The target is a winged helix-turn-helix domain-containing protein from Corynebacterium. Its site combines a largely nonpolar patch of helices and loops with a more polar stretch near the N-terminus.

Target sequence: MLLHISRDHPTPIPAQIAAGIRDAVATGALSPNDAIPSTRSLAEQLGVSRGSVVTAYDQLEGEGYLLTSQGAPTRIHPD

Starting design, a 93-residue minibinder: MKTIEEIFEEAKKKYSIDKEIAEYMSKDLEKTGKQIRKIKKGNYSKAEKKFMIAVILFIFKMNVEEYAKKNGLKMTEDIYKLLEELRKRLLSQ

Folding the sequences together gives this model.
């Protein structure tokens, strides 16, 4: 495993990923409409299950941080 | 281009960091630095690389916070300033 995800951290892995993305949006590291990695690519690079990344992306979409559309890459919501 | 390890060593000179926390950070950064270099070599867009690195750096911060909590050590303002410098310098490269 190449990324040091805290498996001993009390926060579940999907929540850790979601928090990281929220923070990156809030600090301006990620911009509105930026295309983001596929769930497979992020899971590979973080060394976690794809299911964990899917869960995080679904949560962020429900919160309005991510926008999905059929046939297009997931993006940071324009707002 | 400087590695996260090199940036960390330079940043340590500016800030007053608890010795145990600094040692933990140094050990964790060996793994984190390898992952960042792998991402930079990967076939990803610039935006995707920034995304992955930003997430990784936030998780690194969470690991430092949990280490400090478990060991009764204080997360000081200087530690957060160092973490922010790492983030800014890496994402600007």
């Amino acid at each position: 495993m190449l990324l040091h995800i805290s498996r001993d951290h009390p926060t579940p892995i999907p929540a850790q990923i979601a928090a990281g993305i929220r923070d990156a949006v809030a600090t301006g590291a990620l911009s509105p409409n930026d295309a983001i990695p596929s769930t497979r690519s992020l899971a590979e690079q973080l060394g976690v299950s794809r299911g964990s990344v899917v869960t995080a992306y679904d949560q962020l979409e429900g919160e309005g941080y991510l926008l999905t559309s059929q046939g297009a890459p997931t993006r940071i919501h324009p707002d | 281009m400087k590695t996260i390890e090199e940036i960390f060593e330079e940043a340590k000179k500016k800030y007053s960091i608890d010795k145990e926390i600094a040692e933990y950070m140094s050990k964790d950064l060996e793994k984190t630095g390898k992952q960042i270099r792998k991402i930079k070599k990967g076939n990803y867009s610039k935006a995707e690389k920034k995304f992955m690195i930003a997430v990784i750096l936030f998780i690194f911060k969470m690991n430092v916070e949990e280490y400090a909590k478990k060991n009764g050590l204080k997360m000081t303002e200087d530690i957060y300033k160092l973490l922010e410098e790492l983030r800014k310098r890496l994402l600007s490269q």

All structures here are modelled, and the effects on binding are predicted from them, not measured.

Binder helix 3 lies along the site, running from Phe51, among target Ile21, Leu30, Ile36 and Leu42, to Glu66, beside target His9. Binder Gln35 and Ile39 in helix 2, and Tyr44 in the following loop, gather around target Gln45. Each variant is built on and compared with the baseline, the best design so far.

The Y24F/D28N/A54R variant may well bind less tightly than the baseline, the model suggests. Binder Arg54 rests against target Ala24 and Ala29, which alanine only grazed, while binder positions 24 and 28 still offer little or no contact. Elsewhere binder Lys70 gains a hydrogen bond to the target's Asp8 backbone, and binder Gln35 loses its bond to the target's Gln45 backbone. A long, charged side chain may suit these alanines poorly.

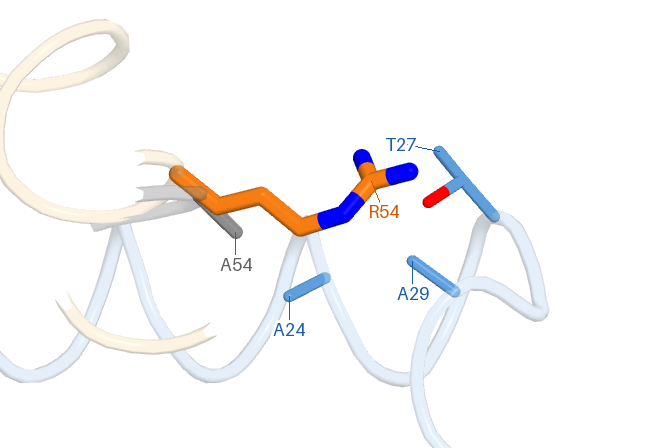
A54R, with the old side chain in gray, the new one in orange, and target Ala24, Thr27 and Ala29 in blue. Each close-up shows one of several predicted models, with close polar atoms joined by dashes; the text counts only contacts that most of the models share.

The F58I/E66L variant is predicted to bind far worse. Binder Phe58 covers target Ala19, Gly20 and Asp23, whereas isoleucine reaches only Gly20, and binder Leu66 lets go of target His9. A ring probably covers the flat helix surface at glycine better than a branched side chain. A new salt bridge from binder Arg87 to target Asp23 does not compensate.

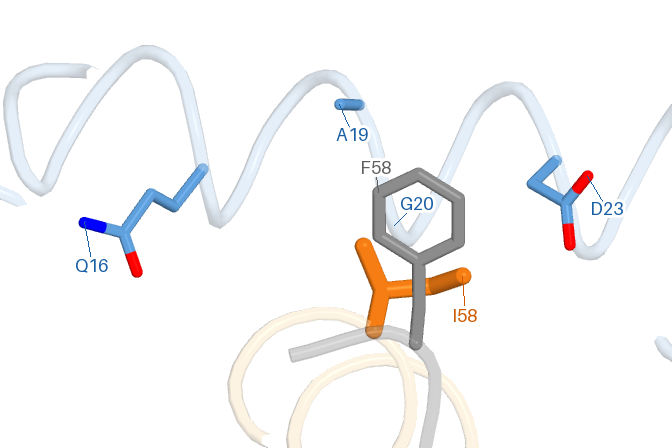
F58I beside target Gln16, Ala19, Gly20 and Asp23.

The model says D28E/E48G/F51S weakens the interface. Of the target cluster surrounding binder Phe51, serine retains only Leu30, and binder Gly48 all but releases target Pro37. Lost nonpolar burial likely outweighs the closer contact of binder Glu28 with target His4.

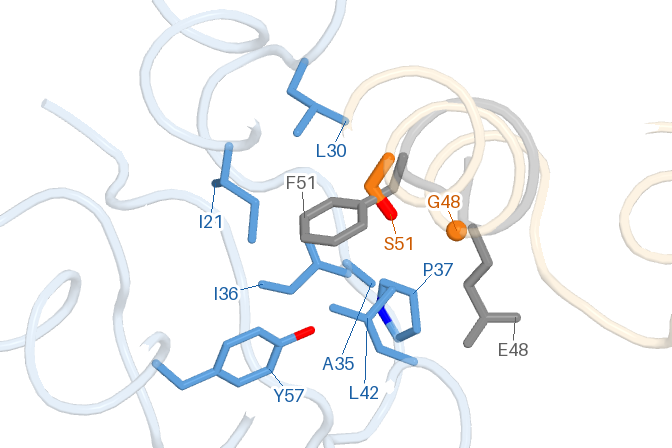
F51S and E48G among target Ile21, Leu30, Ile36, Pro37 and Leu42.

With Q35I/E48Y/I59T in place, predicted binding is far weaker, and no reliable pose emerges. Isoleucine cannot make binder Gln35's hydrogen bonds to target Gln45, tyrosine adds bulk by target Pro37, and threonine brings a hydroxyl toward target Ile5. Any of these could contribute.

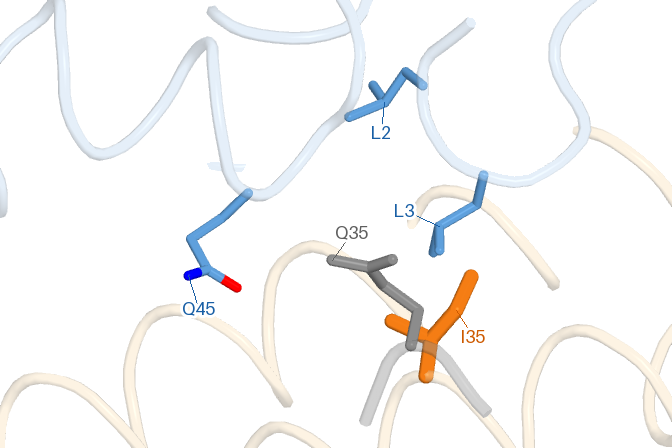
Q35I near target Leu2, Leu3 and Gln45.

Carrying I39E/E48D/F51Y, the binder is expected to bind far worse, and the model cannot place it with confidence. Binder position 39 becomes charged beside target Gln45, and position 48 shortens beside target Pro37. Binder Tyr51 would push a hydroxyl into a mostly nonpolar pocket, plausibly at a cost in space and desolvation.

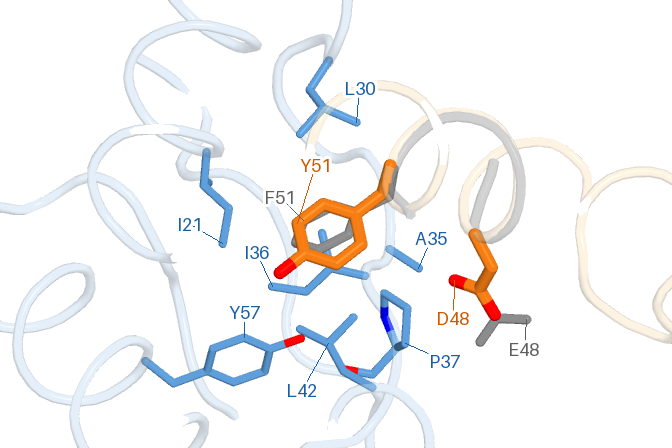
F51Y and E48D with target Ile21, Leu30, Ile36, Pro37 and Tyr57.

The D28E/F51Y/E66D variant may well bind far less tightly, according to the model, which again finds no dependable pose. The acid swaps keep their charge but alter reach near target His4 and His9. Tyrosine at binder position 51 is shared with the previous variant, making it a suspect without isolating it.

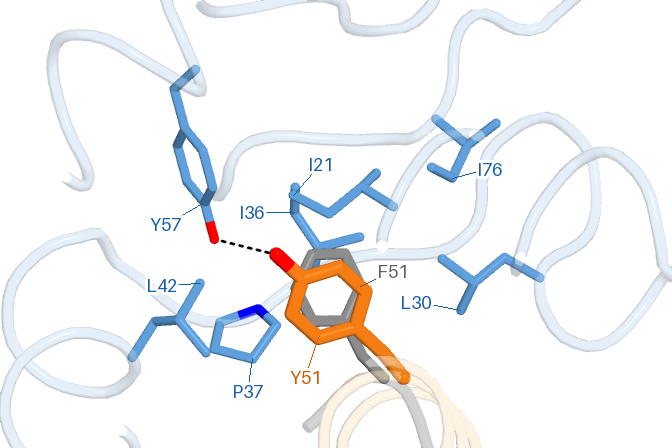
F51Y among target Ile21, Leu30, Leu42, Tyr57 and Ile76.

Y44D/F58M is computed to bind far worse. Binder Tyr44 both hydrogen-bonds to and leans on target Gln45, while the short aspartate merely brushes target Ser41. Binder Met58 keeps the phenylalanine's partners, so the visible loss is at position 44, although a flexible chain may also be a poor substitute for the ring at 58.

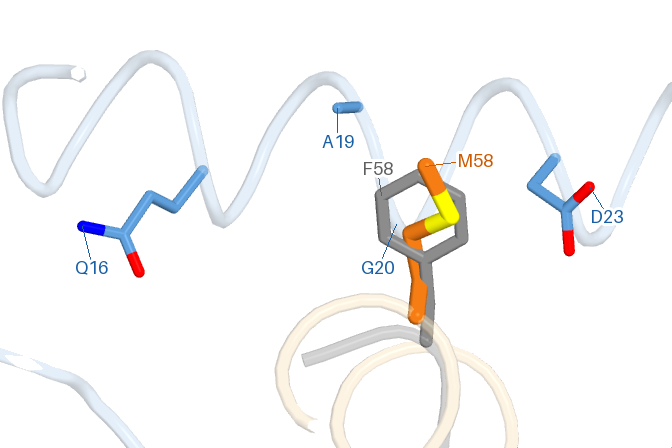
F58M beside target Gln16, Ala19, Gly20 and Asp23.

In the model, Y44F/E48S weakens the interface. Binder Phe44 still lies against target Gln45 but lacks the hydroxyl for the hydrogen bond, and binder Ser48 hardly reaches target Pro37. Either loss could explain the decline.

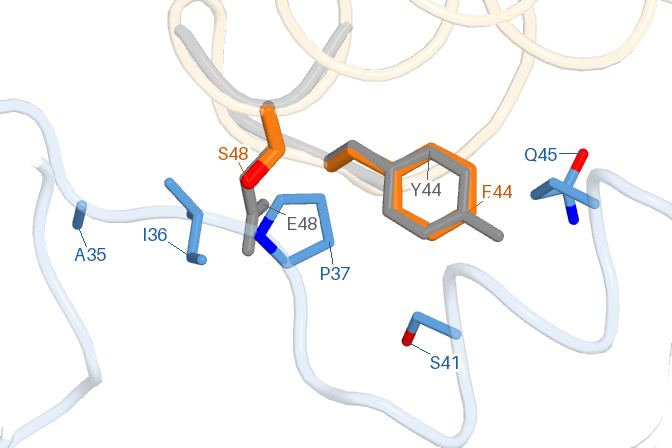
Y44F and E48S near target Ile36, Pro37, Ser41 and Gln45.

With Q35E/I39E/A54M, modelled binding is far weaker than the baseline's, and the pose is too uncertain to read. Neighbouring carboxylates replace the binder's amide and aliphatic contacts with target Gln45 and may repel each other. Methionine also adds bulk near target Ala24 and Ala29.

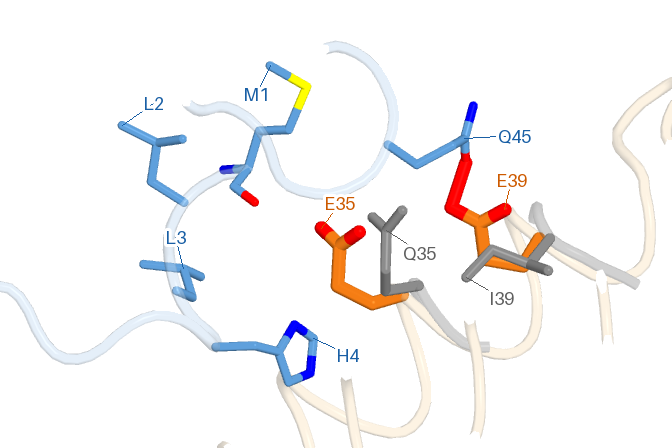
Q35E and I39E near target Leu2, Leu3, His4 and Gln45.

The Q35E/F51Y/E66Y binder is expected to bind far worse. Without a credible pose, there are no new contacts to set against the old ones at target Gln45, the pocket and His9. Binder Tyr51 has now accompanied this result with three different sets of mutations, which strengthens the case against it.

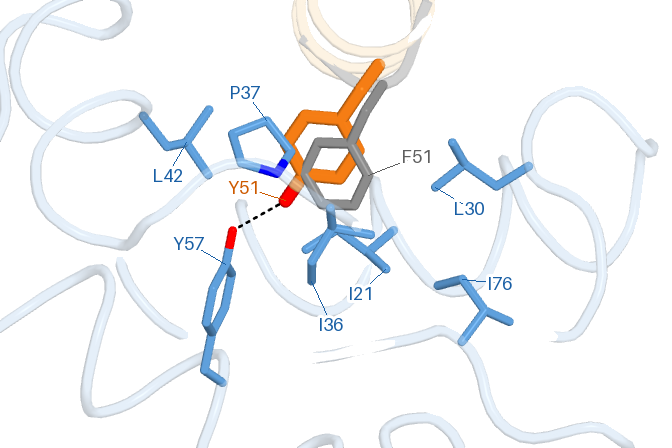
F51Y with target Ile21, Leu30, Ile36, Pro37 and Leu42.

The V55Y/I56V variant may well bind less tightly, by the model's estimate. Both original binder residues rest on target Leu46. Tyrosine keeps that contact and adds target Gly20, but the smaller valine gives it up and only skims target Leu3. The pose shifts, with binder Gln35, Ile39 and Tyr44 trading contacts at target Gln45 for contacts at Leu2. A large ring in the middle of helix 3 may be prying the binder out of position.

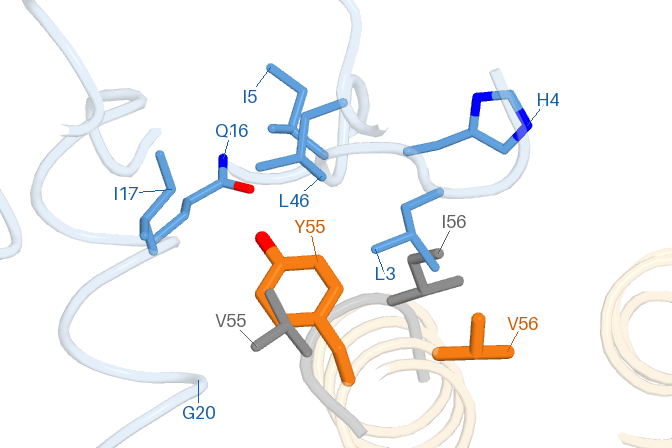
V55Y and I56V near target Leu3, Ile5, Ile17, Gly20 and Leu46.

The F58Y/E66Y/I79L variant is predicted to bind better and becomes the baseline. Binder Tyr66 keeps the glutamate's contact with target His9, extends to Pro10 and hydrogen-bonds to the Asp8 backbone. Binder Tyr58 still covers target Ala19, Gly20 and Asp23, and Leu79 in binder helix 4 makes no lasting contact. Tyr66 is the likeliest contributor, since a ring suits histidine and proline surfaces and a hydroxyl suits exposed loop backbone, but it is not tested alone. If so, its earlier poor showing owes more to the accompanying Q35E and F51Y.

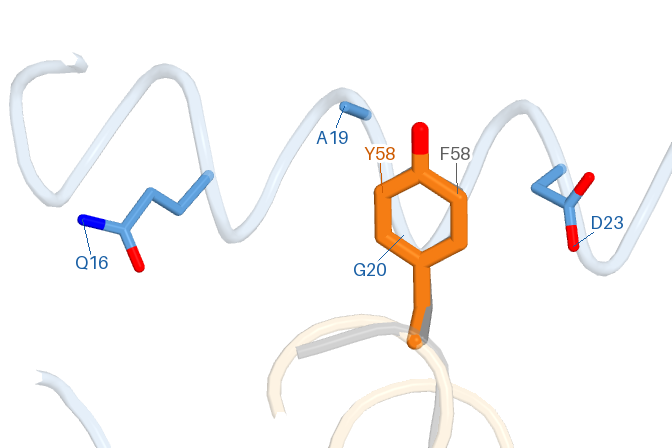
F58Y beside target Gln16, Ala19, Gly20 and Asp23.

The model says F51L/E84D strengthens the interface, and both mutations join the baseline. Binder Leu51 no longer reaches target Tyr57 but keeps Ile21, Leu30, Ile36, Pro37 and Leu42. Contacts also appear between binder Glu48 and target Ile36, binder Ile59 and target Gln16, and binder Arg87 and target Thr27. Leucine may fill the pocket while letting the helix settle more snugly, a reading that fits serine being too small and polar and tyrosine too large. Binder position 84 does not engage the target before or after, though an indirect effect cannot be excluded.

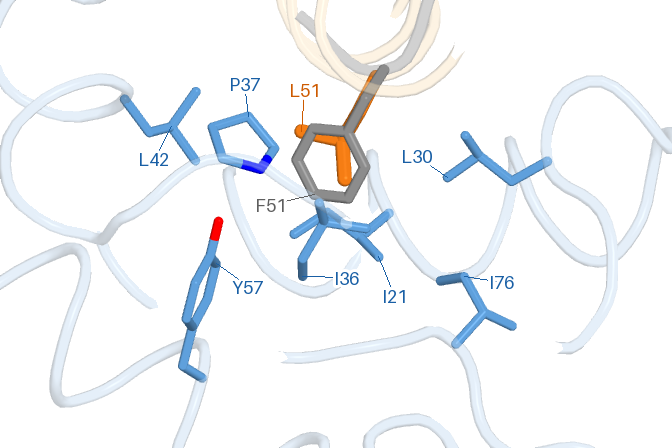
F51L among target Ile21, Leu30, Ile36, Pro37, Leu42 and Tyr57.

With Q35F/A47T in place, predicted binding is weaker than the baseline's. Binder Gln35 lies against target Leu3 and hydrogen-bonds to both the backbone and side chain of target Gln45. Phenylalanine exchanges these for contact with target Met1 and Leu2, at a chain end that may offer a less secure hold. Binder Thr47 touches target Asp34 as alanine did, which points toward position 35 as the cause.

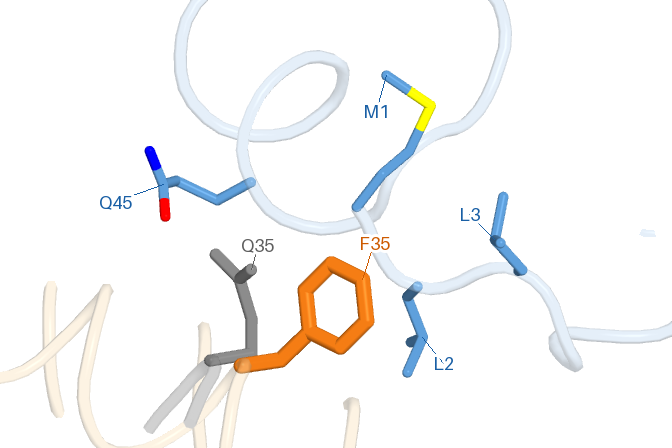
Q35F near target Met1, Leu2, Leu3 and Gln45.

Carrying K31F/Q35A/N63D, the binder is expected to bind about as well, and the baseline is kept. Binder Phe31 loses the lysine's faint contact with target His4, binder Ala35 forfeits the hydrogen bonds to target Gln45, and binder Asp63 drops the asparagine's bond to target Ser6. The contacts do not explain why this costs so little. The result does caution against treating these hydrogen bonds as essential.

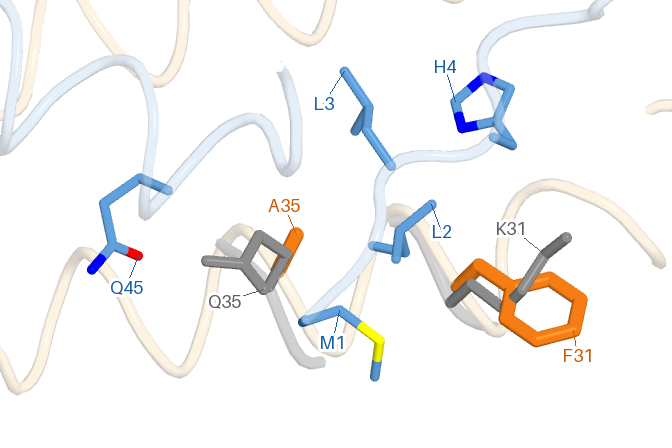
Q35A and K31F near target Met1, Leu3, His4 and Gln45.

The Y44R/I59P variant may well bind far less tightly, the model suggests. Binder Arg44 hydrogen-bonds to target Ser41 in place of Gln45, and binder Gln35 and Ile39 also leave that glutamine, with Gln35 turning to the backbone of target Leu2 and His4. Binder Pro59 retains target Ile5 but not Gln16. Proline lacks the backbone NH that a helix needs, so it probably distorts helix 3 as well.

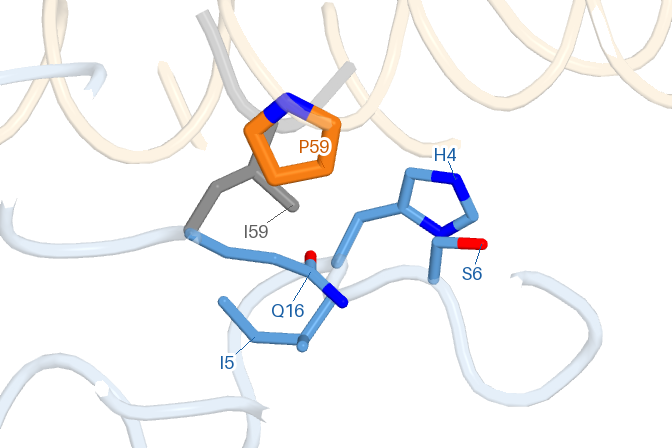
I59P near target His4, Ile5, Ser6 and Gln16.

Q35E/K38M is computed to bind worse. Binder Glu35 stays on target Leu3 but bonds to the target's His4 backbone instead of Gln45. Unlike an amide, a carboxylate cannot donate a hydrogen bond, which may explain the switch. Binder Met38 settles on target Leu2, whereas lysine sat loosely by target Gln45. Since the variant with alanine at 35 held level, the added negative charge may matter more than the missing bonds.

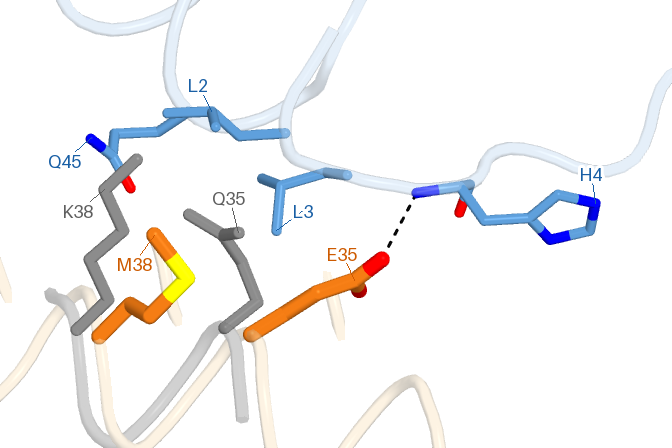
Q35E and K38M near target Leu2, Leu3, His4 and Gln45.

In the model, Q35E/M52F/K88E weakens the interface. Binder Glu35 again leaves target Gln45, this time resting on target His4, and binder position 88 remains without a stable contact. Binder Phe52 meets the same target residues as methionine, namely Pro37, Ser41, Leu42 and Gln45, yet binder Tyr44, Ile56 and Ile59 lose their packing against target Gln45, Leu46 and Gln16, respectively. The rigid ring may hold the surfaces apart, although its effect cannot be separated from those of the glutamates.

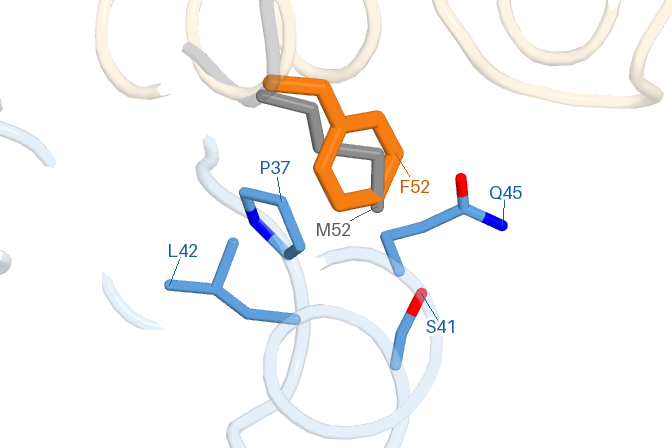
M52F beside target Pro37, Ser41, Leu42 and Gln45.

The best design overall carries F51L/F58Y/E66Y/I79L/E84D. It is predicted to bind far better than the starting design, and its interface is modelled with confidence.

Final design: MKTIEEIFEEAKKKYSIDKEIAEYMSKDLEKTGKQIRKIKKGNYSKAEKKLMIAVILYIFKMNVEYYAKKNGLKMTEDLYKLLDELRKRLLSQ

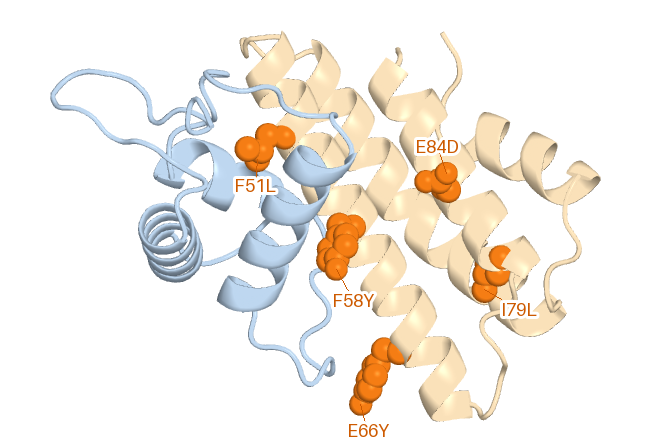
The final complex, with the target in pale blue, the binder in pale orange and the side chains that differ from the start as orange spheres.

The predictions favor a binder whose helix 3 lays a closely fitted, mostly nonpolar face along the site. At binder position 51 they prefer a medium-sized hydrophobic residue, leucine, for the pocket of target Ile21, Leu30, Ile36, Pro37 and Leu42, with binder Met52, Val55, Ile56 and Ile59 continuing that face. Farther along they favor aromatic rings: binder Tyr58 over target Gly20, and binder Tyr66 against target His9 and Pro10, where its hydroxyl can reach the Asp8 backbone. Around target Gln45 they favor keeping binder Tyr44 and Ile39, along with a neutral residue at 35, where glutamine makes hydrogen bonds and alanine appears tolerated.

Because every variant combines mutations, the things to avoid are inferences. The predictions go against serine or tyrosine at binder position 51, extra bulk at 52, 54 or 55, proline within helix 3, and loss of the ring at 58 or the tyrosine at 44. They also disfavor negative charge at 35 or 39, and bulky nonpolar residues at 35.